Researcher: Let's start with the sequences. The target is the copper homeostasis protein CutC from Paenibacillus, possibly one domain of it: MILEVIATCAEDAVVAEAHGADRLELVTAVTEGGLTPGIGLVRQVVKSVNIPVHVMVRPHSRSFLYSEADIRTMEEEARAIEDAGAAGIVFGALTADRRIDEAALARILAASGGMNVTFHRAFDELASLPQGLHTLLRRTPG
The binder is a nanobody, and this is the starting design: EVQLVESGGGVVQPGGSLRLSCVASRILFSESIMAWYRQTPGNQRDWLATIFSSGKLVYADSVKGRFTVSRDNAKNTVYLQMNSLRPEDTALYYCRDIIGDYWGQGTLVTVSS

Folding the sequences together gives this model.
């Protein structure tokens, strides 16, 4: 099990690393459940720690149903995040029938280069999967 | 209880080919989204390719044209065909169930003369 800590600024990222975090999840707008942080913060945090930094890619909190414009924004964010040296992104998109939006995921995977792409926890609770909700909860310890 | 088991790794000369297999158990494989990753010492895992339940394929630029992913739902198996192997392809190769976030133990591929 790894210790992943949510961070919203460089100071907290450094403190989290000093106290044993194995990985960071970098977000802004925590009251909205976490949104894409500005690229300046991403660059600063990546420079400030040696542990992997995973960055939220989520343009708004209104839903996980994304327009074409939203997906294009997310692709650009993913590319910028890779250029900044992040280890991964955190992502989630649904279709109207609450299944994983595979077309969006394919585009985000292609845009993410070598970075790891993981699903964020709030998304896991909303997704309708064949194996049921408790399987999703079991995969996200920590 | 979910288990992903990779196999088919080994030592091969530059320019050679290998086919990796990953057998999954205790998942609904026909609806899974499966991916291949690799890892060199001291580095994070790198994503290589994903095969969707529909059969749609996405590849990392670093392996496009050389690696091919396929799946056999009757055997709960995803494959990675690696051609034109280079020394920099030397790594531990993992399969992953992306939705379930399950990983295999890895199979080692060494490309050396």
């Amino acid at each position: 099990m790894i210790l992943e800590v949510i961070a919203t600024c460089a100071e907290d990222a450094v403190v989290a690393e000093a106290h044993g975090a194995d990985r960071l999840e970098l977000v802004t707008a925590v009251t909205e459940g976490g949104l894409t942080p500005g690229i300046g913060l991403v660059r600063q945090v990546v420079k400030s720690v040696n542990i992997p930094v995973h960055v939220m890619v989520r343009p708004h909190s209104r839903s996980f149903l994304y327009s074409e414009a939203d997906i294009r924004t997310m692709e650009e964010e993913a590319r910028a995040i890779e250029d900044a040296g992040a280890a991964g992104i955190v992502f989630g998109a649904l279709t109207a029938d609450r299944r994983i939006d595979e077309a969006a995921l394919a585009r985000i995977l292609a845009a993410s280069g070598g970075m790891n792409v993981t699903f964020h926890r709030a998304f896991d609770e909303l997704a309708s999967l064949p194996q049921g909700l408790h399987t999703l909860l079991r995969r996200t310890p920590g | 209880e979910v288990q992903l088991v990779e196999s088919g790794g080994g030592v091969v000369q530059p320019g050679g080919s290998l086919r990796l297999s990953c057998v999954a158990s205790r998942i609904l494989f026909s609806e899974s989204i499966m991916a291949w990753y690799r890892q060199t010492p001291g580095n994070q895992r790198d994503w290589l390719a994903t095969i969707f339940s529909s059969g749609k394929l996405v590849y990392a630029d670093s392996v496009k044209g050389r690696f091919t992913v396929s799946r056999d739902n009757a055997k709960n198996t995803v494959y990675l065909q690696m051609n034109s192997l280079r020394p920099e392809d030397t790594a531990l190769y993992y399969c992953r169930d992306i939705i379930g976030d399950y990983w295999g133990q890895g199979t080692l591929v060494t490309v050396s003369s």
Where does it sit?

Modeller: Mostly against a target helix carrying Glu102, Leu105, Ala106, Leu109 and Ala110, and beside a strand from Asn116 to Phe119. The binder's CDR2 covers the helix: Phe52 packs on Glu102, Leu105, Ala106 and Leu109, while Ser53 hydrogen-bonds to Glu102. CDR1 adds Ile33, and CDR3 adds Arg96 and Ile99. Both the structures and the binding effects discussed here are computed predictions, not measurements. Numbering is sequential along each chain.

Researcher: The first variant has methionine in place of Phe52, in CDR2. What happens?

Modeller: The predicted effect is positive, and large, so this becomes the baseline. Met52 still packs on target Glu102, Leu105 and Ala106, but loses Leu109. Nearby, the backbone of binder Ser53 gains a hydrogen bond to Glu102, and binder Trp47 gains contacts with Gly114. A flexible, unbranched side chain probably suits this greasy patch while letting its neighbours settle.

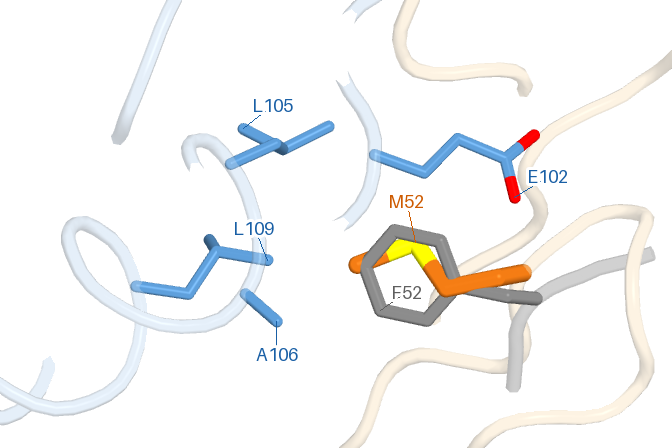
Methionine (orange) in place of binder Phe52 (gray), with target Glu102, Leu105, Ala106 and Leu109 in blue. These views use one predicted model apiece and draw its polar contacts as dashes; the description keeps to bonds found in a majority of the models.

Researcher: Now arginine in place of Met52, at the same position.

Modeller: Strongly negative, by prediction; the baseline keeps Met52. The methionine packs on Glu102, Leu105 and Ala106, whereas the model cannot place Arg52 reliably. A plausible reason is that a charged group is costly against Leu105 and Ala106, even with the acidic Glu102 close by.

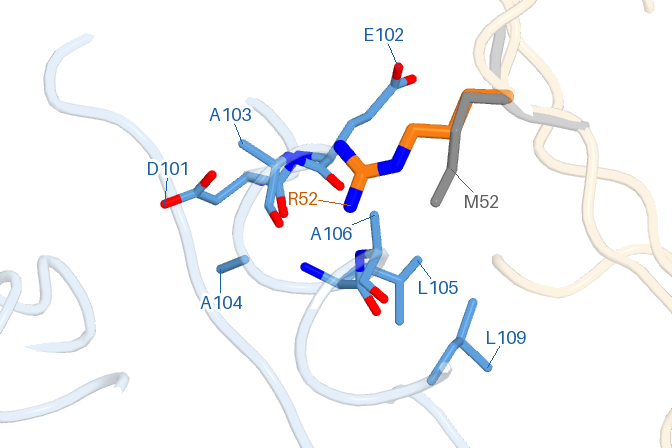
Arginine in place of binder Met52, laid onto the earlier pose, near target Glu102, Leu105, Ala106 and Leu109.

Researcher: What about lysine in place of Val58, near the end of CDR2?

Modeller: The predicted effect is negative, again by a wide margin, and the change is dropped. Val58 packs on target Ala106; Lys58 has no dependable placement. Its charge likely fits poorly beside the small, nonpolar Ala106.

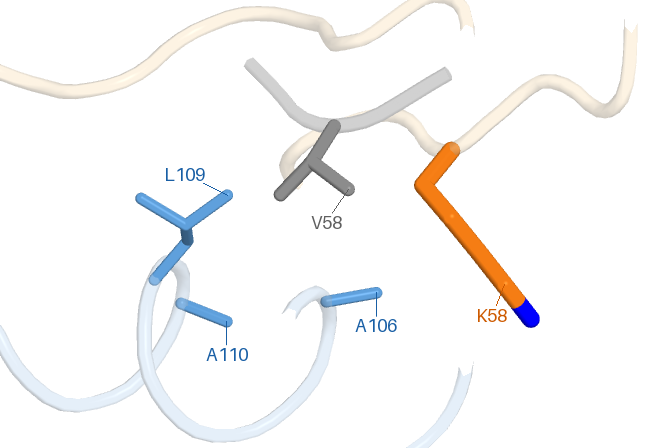
Lysine in place of binder Val58, with target Ala106, Leu109 and Ala110.

Researcher: And tyrosine in place of Val58, which is uncharged but bulky?

Modeller: That is also strongly negative in the predictions, so Val58 stays. Tyr58 keeps the contact with Ala106, but the binder shifts. Binder Trp47 loses its contacts with Gly114 and picks up Ala110, and binder Lys56 comes off Ala106. The extra size probably forces the shift.

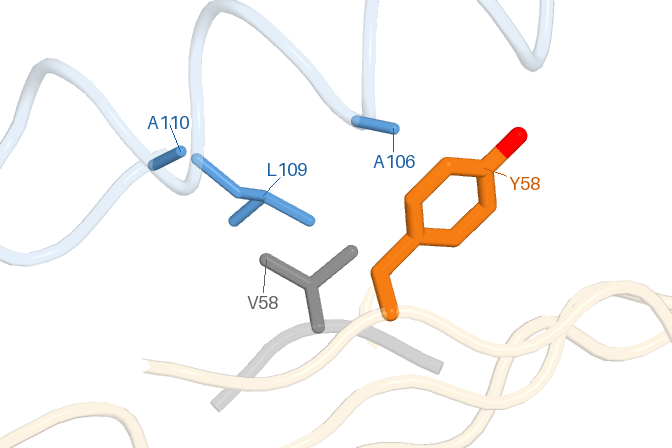
Tyrosine in place of binder Val58, with target Ala106, Leu109 and Ala110.

Researcher: Next, tryptophan in place of Thr50, at the start of CDR2.

Modeller: A large negative effect is predicted, and the baseline is unchanged. Thr50 touches only target Leu109, while Trp50 reaches Leu105, Leu109 and Val117. That gain comes with a shifted pose: binder Ile33 loses Glu102, and Trp47 loses both Leu109 and its backbone hydrogen bond with Gly114. The larger ring system seems to displace more than it adds.

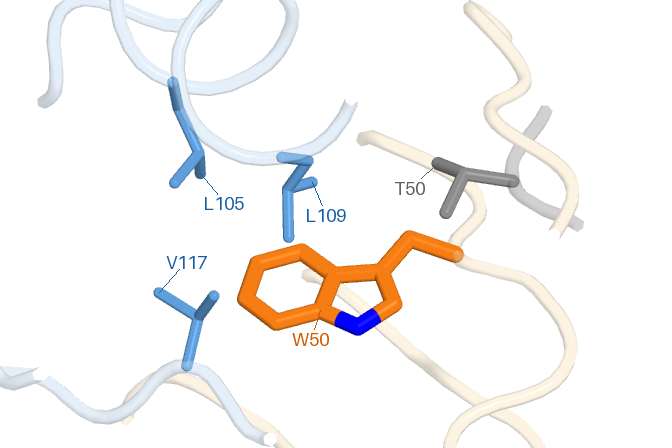
Tryptophan in place of binder Thr50, with target Leu105, Leu109 and Val117.

Researcher: Back to position 52: valine in place of Met52.

Modeller: The predicted effect is negative, and large; Met52 remains. Valine is nonpolar too, yet the model finds no settled position for it over Glu102, Leu105 and Ala106. Being shorter, it may not fill the space methionine does, so greasiness alone appears insufficient here.

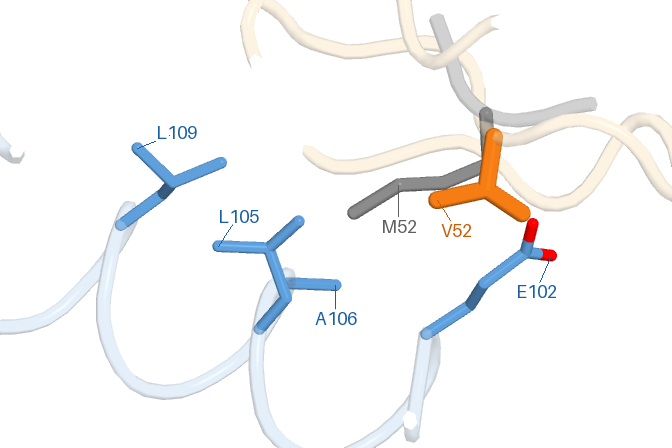
Valine in place of binder Met52, with target Glu102, Leu105, Ala106 and Leu109.

Researcher: The next variant has two changes: asparagine in place of Ile33 in CDR1, and serine in place of Arg96 in CDR3.

Modeller: Together they are predicted to be strongly negative, and neither is kept. Ile33 packs on target Glu102 and Leu105. The Arg96 side chain hydrogen-bonds to Asn116 and to the backbone of Val117. Neither replacement is placed with confidence. Losing a nonpolar side chain and a long, charged one could each hurt, but this pair cannot show which matters more.

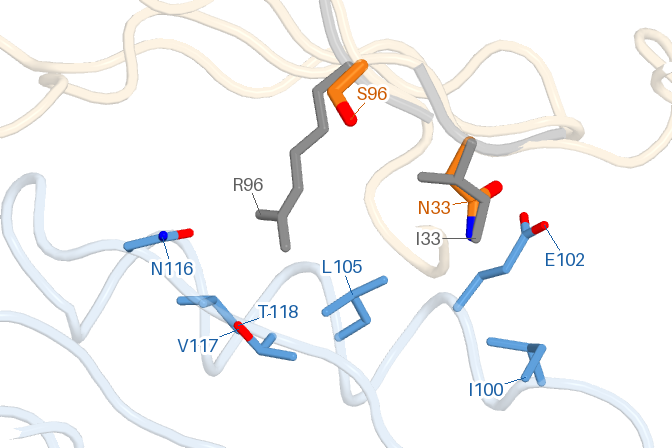
Asparagine in place of binder Ile33 and serine in place of binder Arg96, laid onto the earlier pose, near target Glu102, Leu105, Asn116 and Val117.

Researcher: Leucine in place of Lys56, in CDR2?

Modeller: The predicted effect is positive, and this variant becomes the baseline. The contact list hardly explains it, since lysine and leucine both pack on target Ala106. One inference is that a nonpolar side chain rests there without the cost of burying a charge.

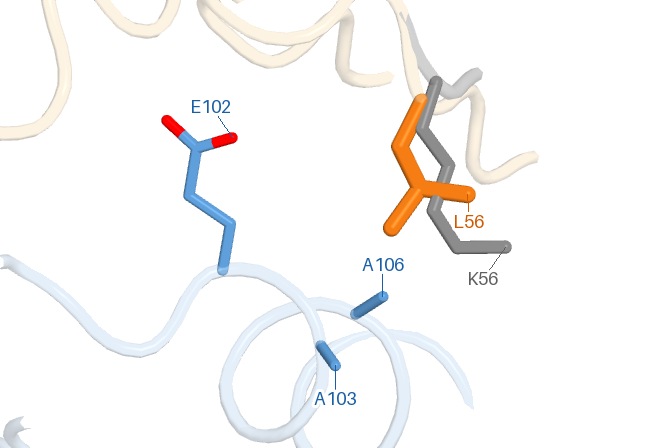
Leucine in place of binder Lys56, with target Glu102, Ala103 and Ala106.

Researcher: Now a CDR3 pair: leucine in place of Ile99 and glycine in place of Asp101.

Modeller: Negative, according to the predictions, so both original residues stay. Leu99 keeps Ile100 and Phe119 on the target and adds His134. Asp101 makes only marginal contact with Pro141, and Gly101 makes none that lasts. The contacts don't account for the loss; glycine's added flexibility in the loop is one possibility, but the two changes are not separated.

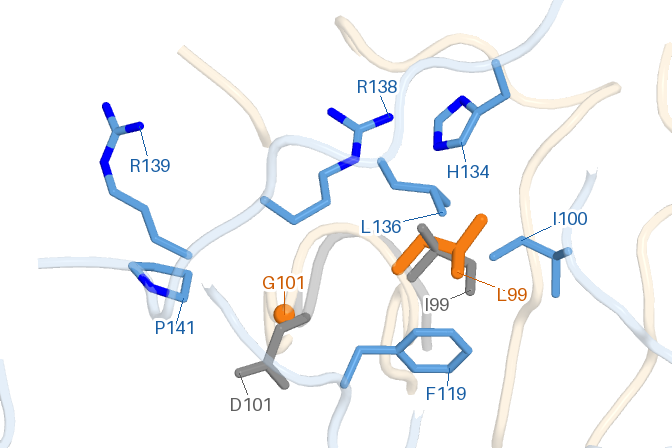
Leucine in place of binder Ile99 and glycine in place of binder Asp101, with target Ile100, Phe119, His134 and Pro141.

Researcher: Another pair: alanine in place of Ser32 in CDR1, and methionine in place of Ile98 in CDR3.

Modeller: The predicted effect is positive, and the variant is carried forward as the baseline. Position 32 has no lasting target contact before or after. Ile98 only grazes target Val117 and Phe119, while Met98 packs properly on Val117. The pose shifts, and binder Ile99 gives up Phe119. Methionine's longer reach may help, though the pair leaves the credit shared.

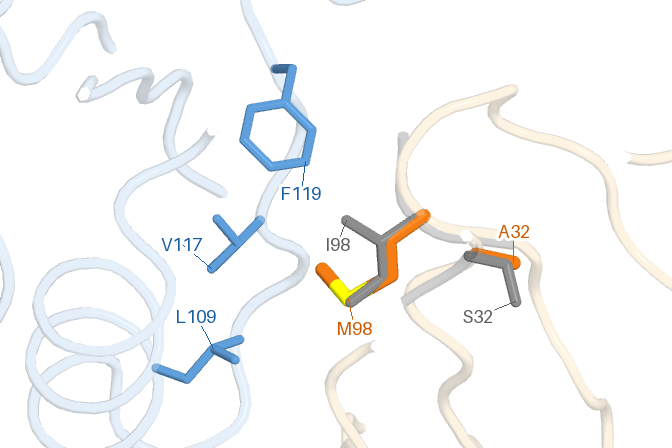
Alanine in place of binder Ser32 and methionine in place of binder Ile98, with target Leu109, Val117 and Phe119.

Researcher: With that new background, does phenylalanine in place of Met52 fare differently?

Modeller: The predicted effect is negative, so Met52 stays. Phe52 actually touches more of the target, adding Leu109 and Phe119 to Glu102, Leu105 and Ala106. But the pose moves: binder Ile33 loses Ile100 and Leu105, and binder Tyr37 swaps its hydrogen bond to Asn116 for one to the backbone of Val117. The rigid ring probably gains its contacts at its neighbours' expense.

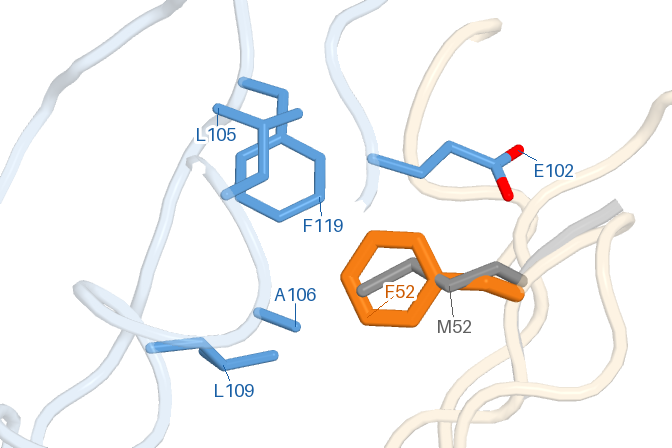
Phenylalanine in place of binder Met52, with target Glu102, Leu105, Ala106, Leu109 and Phe119.

Researcher: And phenylalanine in place of Met52 combined with tyrosine in place of Met98?

Modeller: Strongly negative in the predictions; both methionines remain. Tyr98 packs on target Leu105 and Phe119 and hydrogen-bonds to the backbone of Val117, yet Ile33 loses Leu105 and Tyr37 loses Asn116 entirely. Two bulky rings may crowd this area. Phe52 alone is already unfavourable, and Tyr98 is not tested by itself.

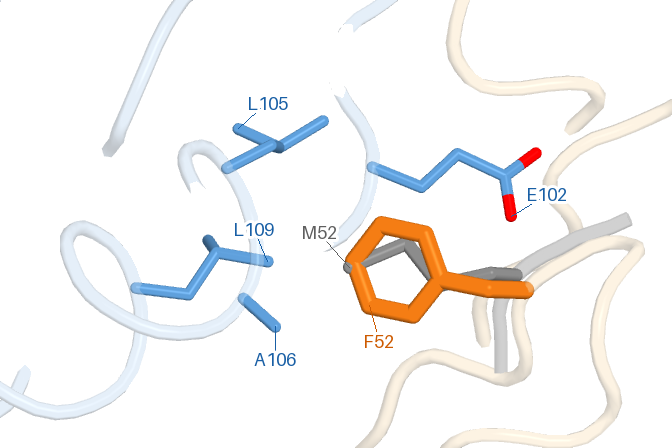
Phenylalanine in place of binder Met52, from the variant that also has tyrosine at position 98, with target Glu102, Leu105, Ala106 and Leu109.

Researcher: Phenylalanine in place of Tyr102, late in CDR3?

Modeller: The predicted effect is neutral, and the baseline stays as it is. Neither side chain holds a steady target contact. The pose shifts a little differently, with binder Gln44 gaining Pro52, but removing the hydroxyl appears to matter little.

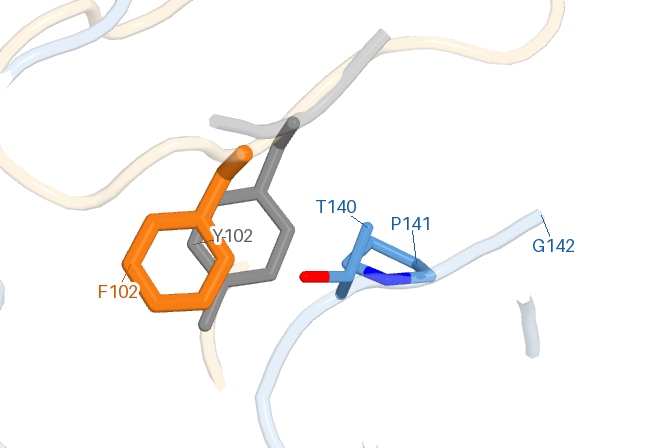
Phenylalanine in place of binder Tyr102, with target Thr140, Pro141 and Gly142.

Researcher: Then phenylalanine in place of Ile33, with glutamate in place of Asp101.

Modeller: A negative effect is predicted, and neither change is adopted. Phe33 keeps Ile33's contacts with target Ile100, Glu102 and Leu105, and Glu101 gains a salt bridge with target Arg23. Meanwhile the Ser53 backbone loses its hydrogen bond to Glu102, Leu56 leaves Ala106 and Val58 leaves Ala110. The larger ring may disturb CDR2, but the pair doesn't prove it.

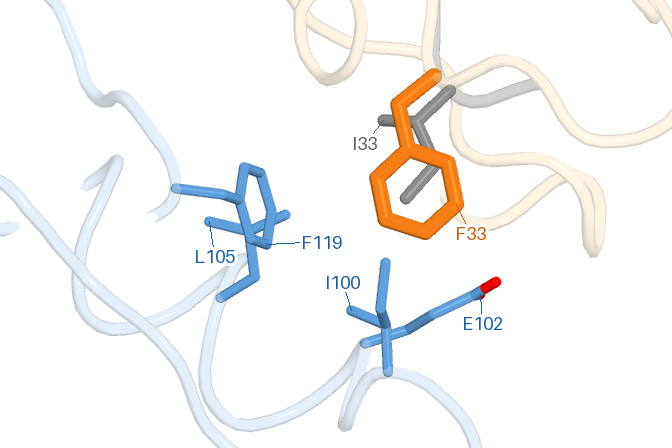
Phenylalanine in place of binder Ile33, with target Ile100, Glu102, Leu105 and Phe119.

Researcher: Leucine in place of Val58, together with isoleucine in place of Tyr102?

Modeller: The predicted effect is negative, and large; the baseline holds. Leu58 keeps Ala106 and Leu109 but loses Ala110, and binder Leu56 loses Ala106. Position 102 has no steady target contact either way. Leucine's extra bulk may be what valine avoids, though Ile102 could contribute.

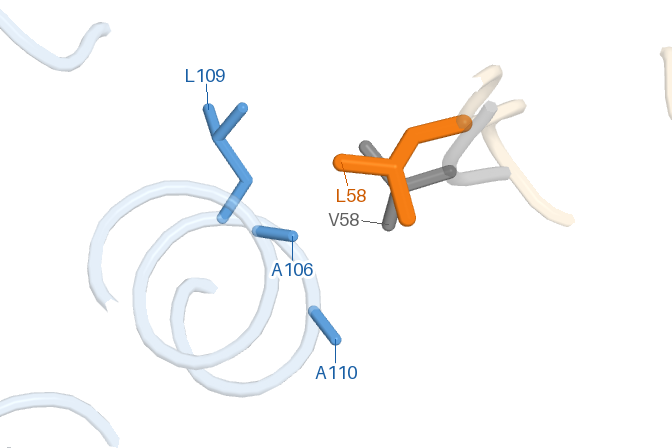
Leucine in place of binder Val58, with target Ala106, Leu109 and Ala110.

Researcher: So which design is best overall?

Modeller: The one with Ala32, Met52, Leu56 and Met98, predicted to be far better than the start: EVQLVESGGGVVQPGGSLRLSCVASRILFSEAIMAWYRQTPGNQRDWLATIMSSGLLVYADSVKGRFTVSRDNAKNTVYLQMNSLRPEDTALYYCRDMIGDYWGQGTLVTVSS

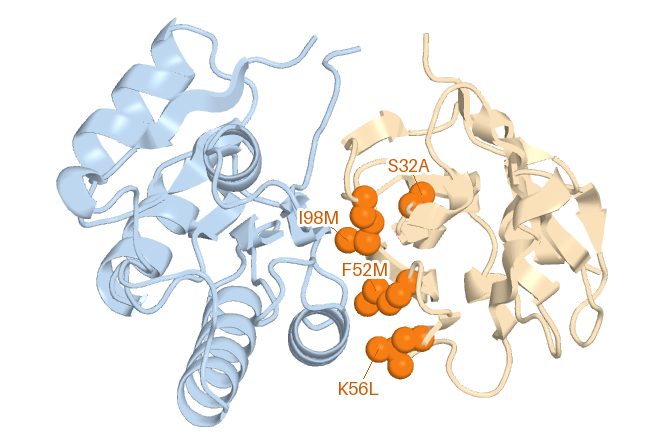
The whole final complex, with the target in pale blue, the binder in pale orange and the side chains that differ from the start as orange spheres.

Researcher: What does this target want from a binder?

Modeller: The predictions favor a snug, nonpolar CDR2 over the helix. Position 52 wants methionine: arginine, valine and phenylalanine all do worse. Position 56 prefers leucine to lysine. Position 58 favors compact valine; lysine and tyrosine each fail alone, and leucine fails alongside another change. Position 50 should stay small, since tryptophan disrupts the pose.

Around that core, keep Ser53 bonded to Glu102, Tyr37 to Asn116, and Arg96 to Asn116 and the Val117 backbone. Ile33 and Arg96 look worth keeping, as do Ile99 and Asp101, but their replacements are only tested in combinations. Met98 looks useful, with credit shared with Ala32. Position 102 tolerates phenylalanine.

Above all, avoid charge or excess bulk against the helix, and don't judge a change by its own new contacts: several variants gain some and are still predicted to bind less well.